The starting design is a 64-residue minibinder that takes up no well-defined position on its target, ferrous iron transport protein A from Bacillota. Every structure here is computed, and every statement about binding rests on a prediction, not a measurement.

The target sequence, which may be one domain of the protein, is: MGRLRKRKGNAVAAEHKSLADSHVGDRGQISGFSTYEPKKIRKLMSLGIYPGLLIRLLQVFPAYVFQVGFTQFAVDREIAQEIQVTLTADRP

The starting binder is: GSLILALTLKDGKIKIKGDIDEDEEKELESAGFSDKYKKVKTDEEMEKFKQKVLNFVLKRLAKQ

The predicted pose of the binder on its target:
């Protein structure tokens, strides 16, 4: 018992996926963009969407809405598919 | 076809930033959405404004 049970360590470790494949309530961090279009990347970053941001997904229909601090971003599915996230594990 | 709209709700202020054309900007202004002038003093006002912004987003998505 001194070593503690690892209930959460291996089964639900951080997941790397697109925001579009995430579920409402998921929390995590933007890890990057899957698009290679410099113009699109610049647009996202100029609006405050960039790697390192801590996010919580609030809504997926009719638009993807995620929270970063005091800001909510609304994007369509095409943009959500291009935002890569590392989601934190859930807790029972 | 990409929709990006950022809504910042801080210190009783509401700011909207995004890819908004002139017609959409005028629509937001006529509905009372001006990020430079909007102060929200109660939680009820904040919720009503958020609902109006979400309806605007839904309207844009219906047009693609």
């Amino acid at each position: 018992m001194g070593r503690l049970r690892k209930r959460k360590g291996n089964a639900v470790a951080a997941e790397h996926k697109s925001l579009a494949d995430s579920h409402v309530g998921d929390r995590g961090q933007i890890s990057g963009f899957s698009t290679y279009e410099p113009k699109k990347i610049r647009k996202l970053m100029s609006l405050g969407i960039y790697p390192g941001l801590l996010i919580r997904l609030l809504q997926v229909f009719p638009a993807y809405v995620f929270q970063v601090g005091f800001t909510q971003f609304a994007v369509d599915r095409e943009i959500a598919q291009e935002i890569q996230v590392t989601l934190t594990a859930d807790r029972p | 076809g990409s929709l990006i709209l950022a809504l910042t709700l801080k210190d009783g202020k509401i700011k909207i930033k995004g890819d908004i054309d002139e017609d959409e900007e005028k629509e937001l202004e006529s509905a009372g959405f001006s990020d430079k002038y909007k102060k929200v003093k109660t939680d009820e006002e904040m919720e009503k404004f958020k609902q109006k912004v979400l309806n605007f987003v839904l309207k844009r998505l219906a047009k693609q």

Each step makes one or more swaps in the reference, the best design so far, and is compared with it.

The first step is L3Y, in the binder's first strand, where Leu3 has no contacts that can be assigned. Predicted affinity increases greatly, and this design becomes the reference. The binder now has a defined pose, with Tyr3 resting against the target's Asp76 and hydrogen bonding to it through the main chain, including a backbone-to-backbone bond. Tyrosine may help settle the strand along the target's own, although bonds made by the backbone do not explain the preference for this side chain.

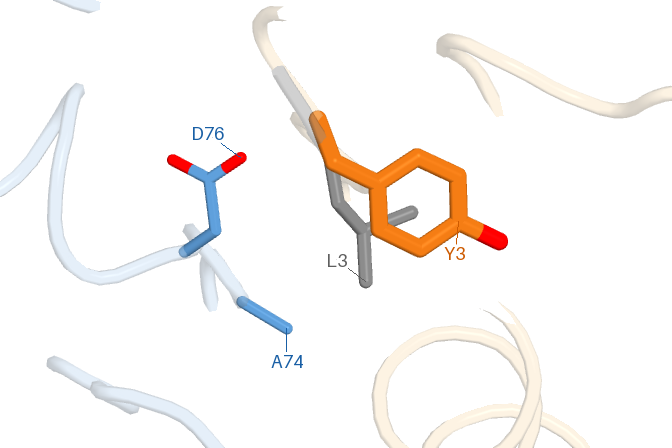
L3Y is shown near the target's Ala74 and Asp76, with the old side chain gray, the new one orange and target residues blue. Dashes in these pictures mark polar contacts in a single prediction; the discussion ignores those that don't recur across predictions.

Further along that strand, T8N replaces a threonine that lies against the target's Phe70 and hydrogen bonds to its Thr71. The result is a large decrease in predicted affinity, and the swap is dropped. The binder no longer has a reliable placement. Asparagine can also form hydrogen bonds, but it lacks threonine's methyl group and strand-favoring branched shape, either of which may matter here.

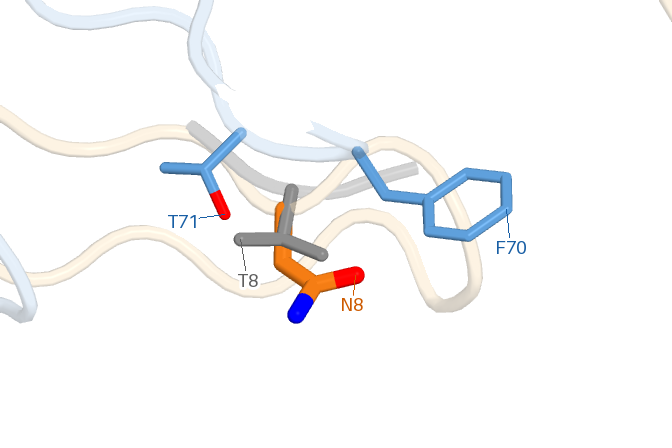
T8N is shown with the target's Phe70 and Thr71.

Y3I puts a branched aliphatic residue in place of the tyrosine that packs and bonds with the target's Asp76. Predicted affinity decreases sharply, so Tyr3 stays. As with the original leucine, no clear pose emerges. Isoleucine generally suits strands, which suggests that strand preference and hydrophobicity are not enough beside this acidic residue.

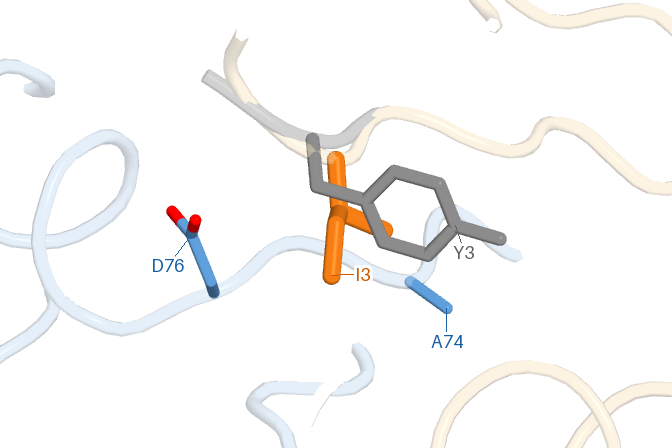
Y3I is shown beside the target's Ala74 and Asp76.

The next step combines S2P and E44K. The binder's Ser2, in the loop before the first strand, touches the target's Ile79, while Glu44, in the binder's third helix, has no lasting target contact. Together the swaps decrease predicted affinity, and neither is kept. Pro2 touches both Glu78 and Ile79 of the target, Lys44 makes no steady contact, and packing on the target's Ala63 passes from the binder's Val57 to Leu61. Either proline's constrained backbone or the charge reversal could be responsible.

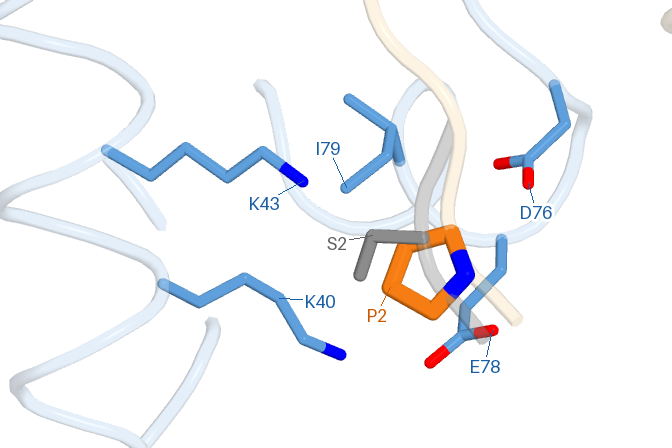
S2P is shown among the target's Lys40, Lys43, Asp76, Glu78 and Ile79.

D19E lengthens by one methylene a binder loop residue that forms a salt bridge with the target's Lys43. A steep decrease in predicted affinity follows, and Asp19 is retained. The model can no longer place the binder with any certainty. Since the charge is unchanged, the loop probably depends on aspartate's particular reach or conformation.

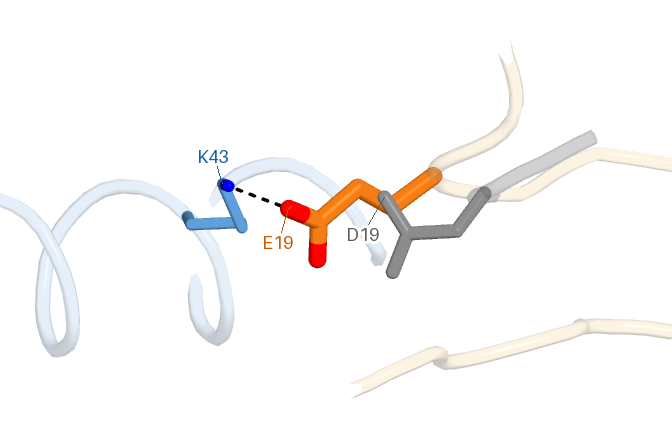
D19E is shown with the target's Lys43.

At the binder's N terminus, G1S adds a small polar side chain to a residue that only grazes the target's Asp76 and Glu78. Predicted affinity is essentially unchanged, and the reference keeps its glycine. Ser1 brushes the same two residues just as lightly, as might be expected of a chain end at the rim of the interface.

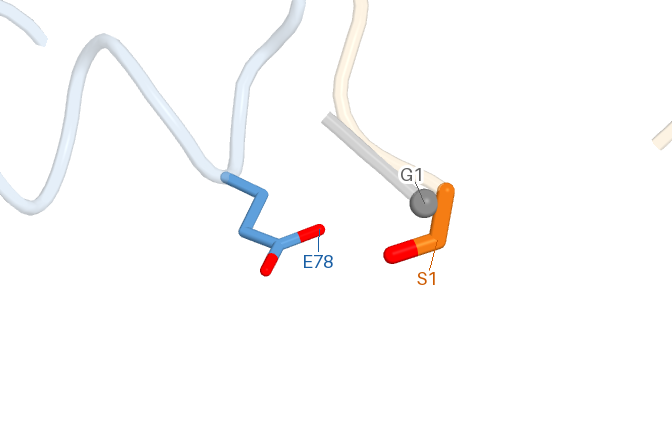
G1S is shown near the target's Glu78.

L5R introduces a long, charged side chain into the first strand, where the binder's Leu5 pairs backbone to backbone with the target's Ala74. Predicted affinity decreases by a wide margin, and the swap is discarded. No dependable pose remains. Arginine has the same backbone groups as leucine, so the likely difficulty is accommodating a charge where the paired strands suit a nonpolar side chain.

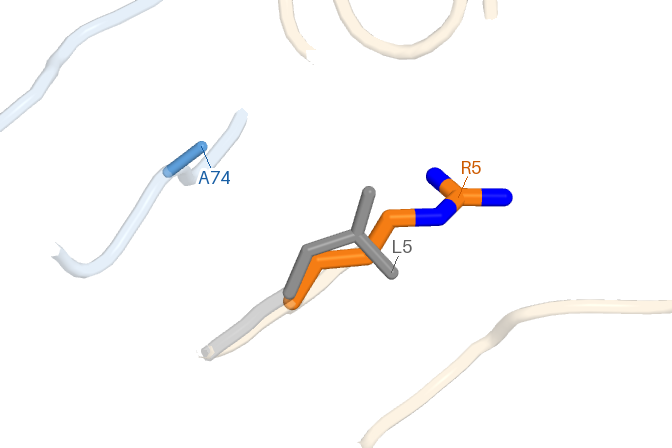
L5R is shown beside the target's Ala74.

L5F gives the same leucine, the backbone partner of the target's Ala74, an aromatic replacement. With it, predicted affinity decreases, and Leu5 remains. Phe5 preserves the backbone bond and also packs against Ala74, but the binder's third helix shifts its contacts: Leu58 moves from the target's Pro62 to Ala63, which Val57 no longer touches. The ring may be too bulky to fit without disturbing its neighbors.

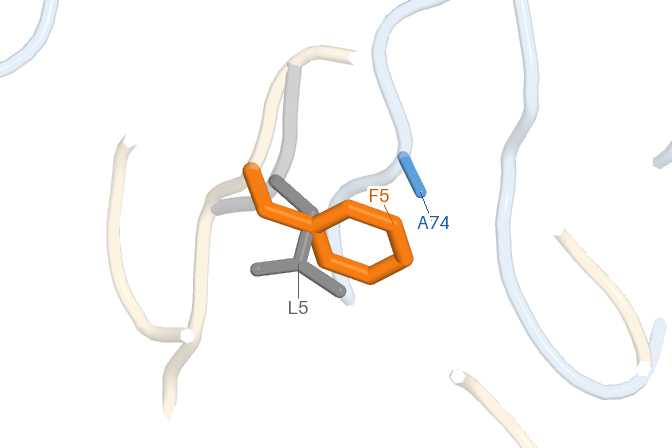
L5F is shown with the target's Ala74.

Y3F removes only the hydroxyl from the binder's Tyr3, which lies against the target's Asp76 and bonds to it through the backbone. This decreases predicted affinity, so the reference stands. Phe3 keeps all of those interactions, while the binder's Lys50 loses touch with the target's Gln72. The hydroxyl appears to be useful, perhaps for its polarity, but no direct contact accounts for its contribution.

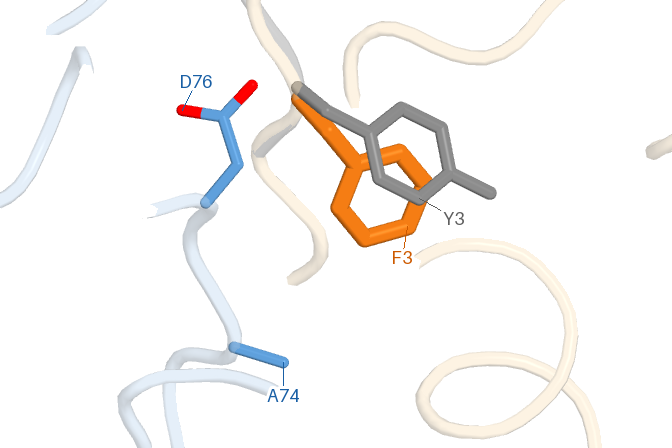
Y3F is shown beside the target's Ala74 and Asp76.

D19Y exchanges the binder's salt-bridging partner of target Lys43 for a neutral aromatic residue. Predicted affinity decreases, and the swap is set aside. Tyr19 packs against the lysine, but the binder's Ile4 loses contact with it. The binder's Tyr3 gains packing on the target's Ala74 and Val75 while losing its backbone-to-backbone bond with Asp76, and binder Gln51 gains a hydrogen bond to target Gln59. The additions apparently do not compensate for the loss of aspartate's close fit. Charge cannot be the whole explanation, since glutamate fares worse than tyrosine.

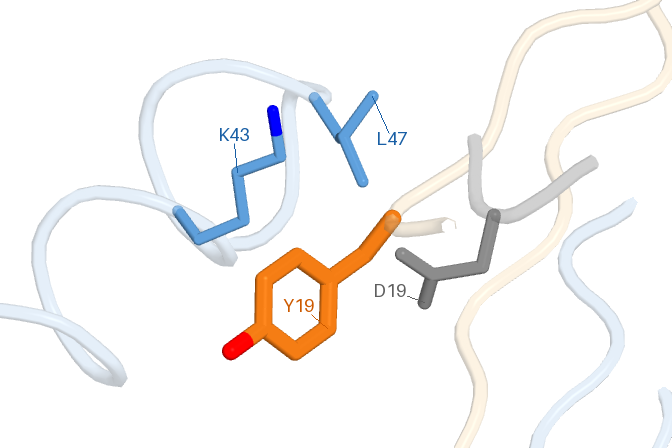
D19Y is shown with the target's Lys43 and Leu47.

Y3F and D19L are then made together, altering the binder residues that bond with the target's Asp76 and Lys43, respectively. The pair brings a decrease in predicted affinity and is not carried forward. Leu19 scarcely reaches the lysine, and Phe3 spreads over the target's Ala74, Val75 and Asp76 without the backbone-to-backbone bond. The binder's Ile4 again leaves Lys43. The resemblance to D19Y suggests that Asp19 helps position the start of the strand, but Y3F is unfavorable alone, so leucine's share is uncertain.

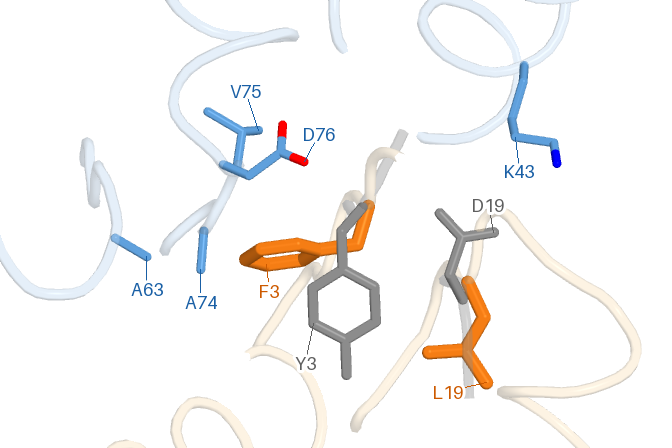
Y3F and D19L are shown with the target's Lys43, Ala63, Ala74, Val75 and Asp76.

Another pair, L5N and D19E, changes the binder's backbone partner of target Ala74 and its salt-bridging partner of target Lys43. Predicted affinity decreases drastically, and both swaps are dropped. The binder's placement becomes uncertain. D19E does as much by itself, so this step says little about asparagine at position 5.

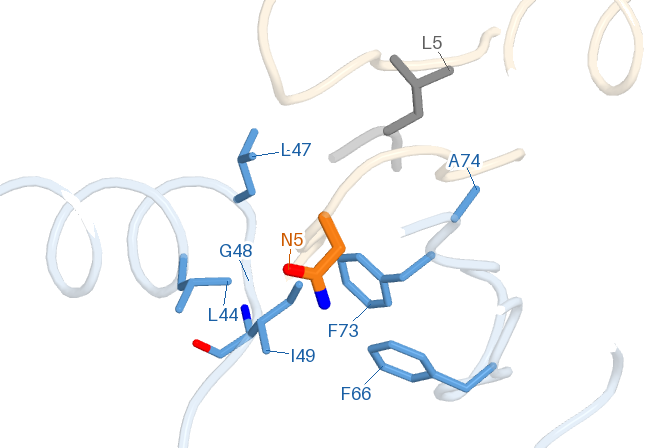
L5N is shown with the variant laid onto the earlier design's pose, near target residues including Leu44, Leu47, Phe73 and Ala74.

Y3N places a small polar residue where the binder's tyrosine packs and bonds with the target's Asp76. Here predicted affinity decreases, and Tyr3 is kept. Asn3 maintains the backbone pairing and hydrogen bonds to Asp76 through its side chain, but the binder's Ser2 and Ile4 lose their packing on the target's Ile79 and Lys43, respectively. Either a ring or a polar group thus seems able to support a pose that leucine and isoleucine cannot. Tyrosine may do best because it offers both.

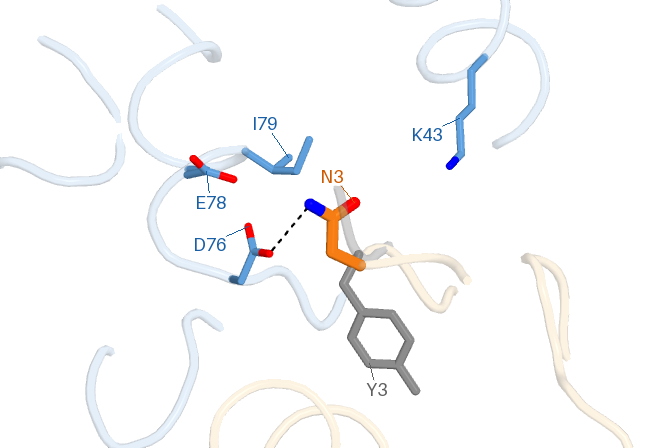
Y3N is shown among the target's Lys43, Asp76, Glu78 and Ile79.

K17R and K50M change two binder lysines, one in the second strand that touches the target's Leu47 and one in the third helix that touches its Gln72. A large increase in predicted affinity makes this design the reference. Arg17 only skims the target's Ser46 and Leu47, while Met50 covers both Thr71 and Gln72. The binder's Glu47 now forms a salt bridge with the target's Arg56, packs on its Leu58 and makes a backbone hydrogen bond to its Gln72, although the helix gives up contacts with target Pro62 and Ala63. A neutral, flexible methionine might let the helix seat more closely, but neither swap is tested alone.

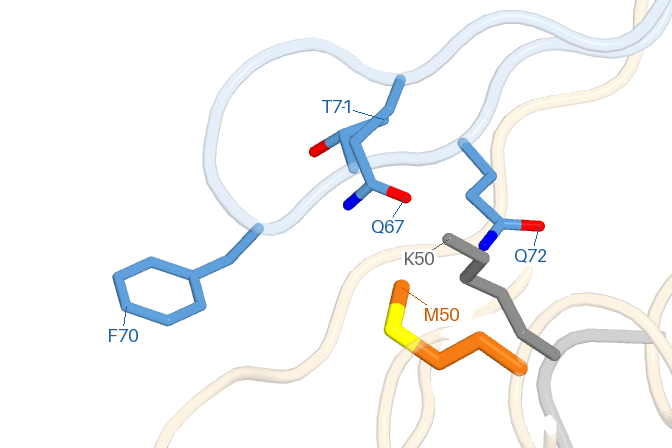
K50M is shown with the old binder laid onto the new pose, beside the target's Gln67, Phe70, Thr71 and Gln72.

E24D shortens an acidic residue in the binder's first helix that has no persistent contact with the target. Predicted affinity increases, and the swap joins the reference. Asp24 is likewise out of contact, although the binder's Ser2 gains a backbone hydrogen bond to the target's Asp76. Any effect is presumably indirect, and the contacts do not show how it arises.

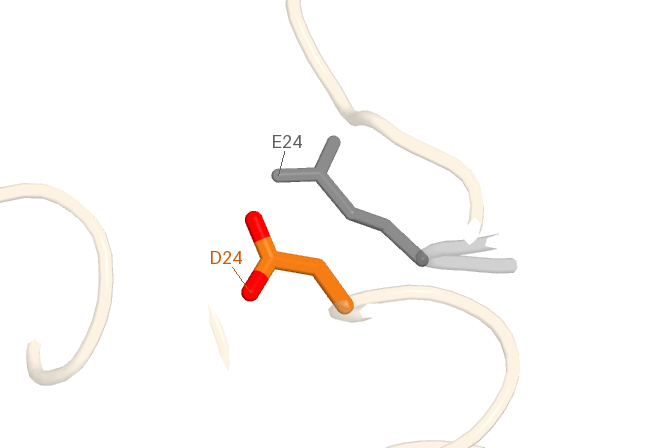
E24D is shown with no target residue near enough to draw.

S2D and M50R place charges at two contact sites. The binder's Ser2 bonds through its backbone to the target's Asp76 and touches Ile79, while Met50 lies over the target's Thr71 and Gln72. Predicted affinity decreases substantially, leaving the reference as it was. Asp2 keeps those contacts and adds a backbone bond to the target's Lys43, but Arg50 touches only Gln72, and the bond between binder Gln51 and target Gln59 disappears. Restoring a positive charge at position 50 may unseat the helix, or Asp2 may be repelled by the target's nearby acids. The step cannot distinguish the two.

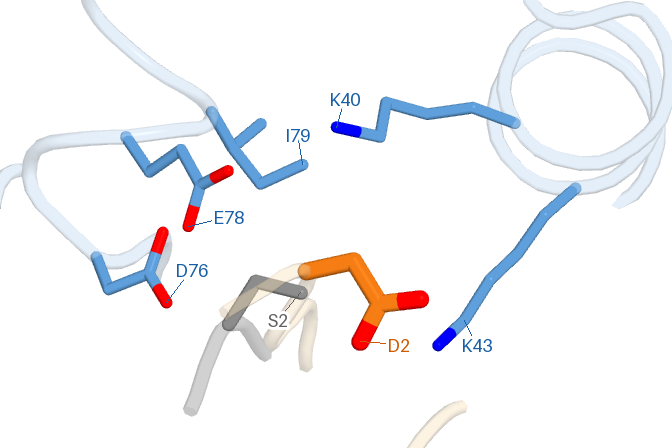
S2D is shown among the target's Lys40, Lys43, Asp76, Glu78 and Ile79.

L5N is now made alone, at the binder leucine whose backbone pairs with the target's Ala74. The decrease in predicted affinity is large, and the leucine stays. Asn5 keeps the backbone bond, but the binder's Leu54 loses its packing on the target's Val65. Taken with arginine and phenylalanine, this suggests that position 5 needs a nonpolar side chain of moderate size, perhaps to support the packing between strand and helix.

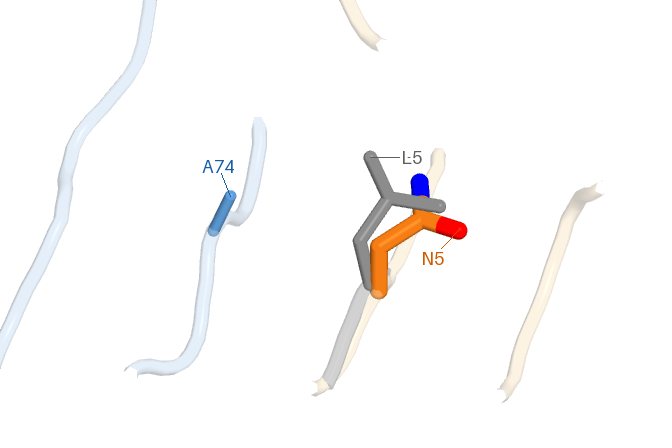
L5N is shown beside the target's Ala74.

L9A and S30K alter the binder's first strand, where Leu9 makes only glancing contact with the target's Phe70, and its first helix, where Ser30 has no steady target contact. Predicted affinity increases, and both swaps enter the reference. Ala9 forms a backbone-to-backbone bond with Phe70, and the binder's Thr8 packs against that residue. Arg17 of the binder also bonds to the backbone of the target's Leu47, while the contact between binder Leu54 and target Val65 is lost. The smaller side chain may let the strand pairing extend, although Lys30, still away from the target, could contribute by stabilizing its helix.

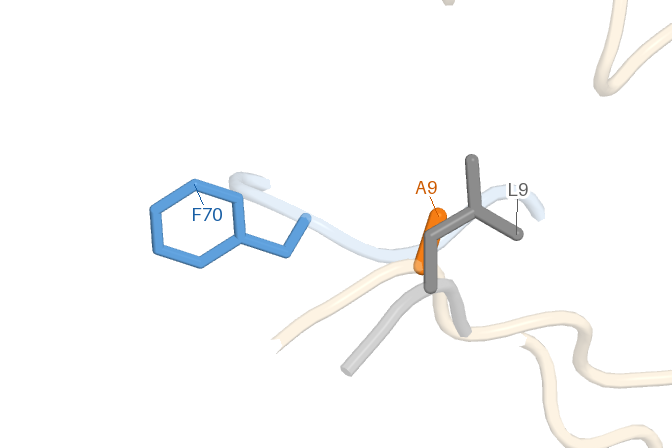
L9A is shown with the target's Phe70.

This design is the best overall, carrying L3Y, L9A, K17R, E24D, S30K and K50M. Its predicted affinity is far higher than that of the starting design, and its interface is modelled with confidence.

Its sequence is: GSYILALTAKDGKIKIRGDIDEDDEKELEKAGFSDKYKKVKTDEEMEKFMQKVLNFVLKRLAKQ

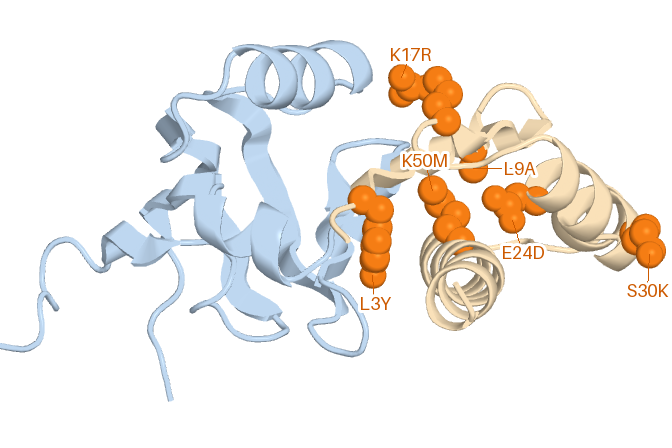
The final complex is shown with the target pale blue, the binder pale orange and the side chains that differ from the start as orange spheres.

The predictions favor a binder that lays a strand along the target, with binder positions 3, 5, 7 and 9 pairing through the backbone with target Asp76, Ala74, Gln72 and Phe70. Side chains matter even where the bonds belong to the main chain. Of the residues tried, tyrosine is preferred at position 3, leucine at 5 and threonine at 8, while alanine at 9 accompanies the extended pairing. The binder's Ile4, never varied, supplies a hydrophobic side chain against the target's Lys43, Leu44, Leu47, Val75 and Ile79.

On one flank, the models favor a short acid at binder position 19 for the target's Lys43. On the other, the binder's third helix offers Glu47 to target Arg56, the amides of Gln51 and Asn55 to target Gln59, and the nonpolar Met50, Leu54 and Leu58 to the surface formed by target Ala63, Thr71, Gln72 and Ala74. Methionine at 50 and arginine at 17 are supported only as a pair, as are alanine at 9 and lysine at 30, and aspartate at 24 is favored without touching the target.

The predictions argue against leucine or isoleucine at position 3, a charged, polar or bulky residue at 5, asparagine at 8, and even a conservative replacement of Asp19. They also disfavor proline at 2 together with lysine at 44, and aspartate at 2 together with arginine at 50.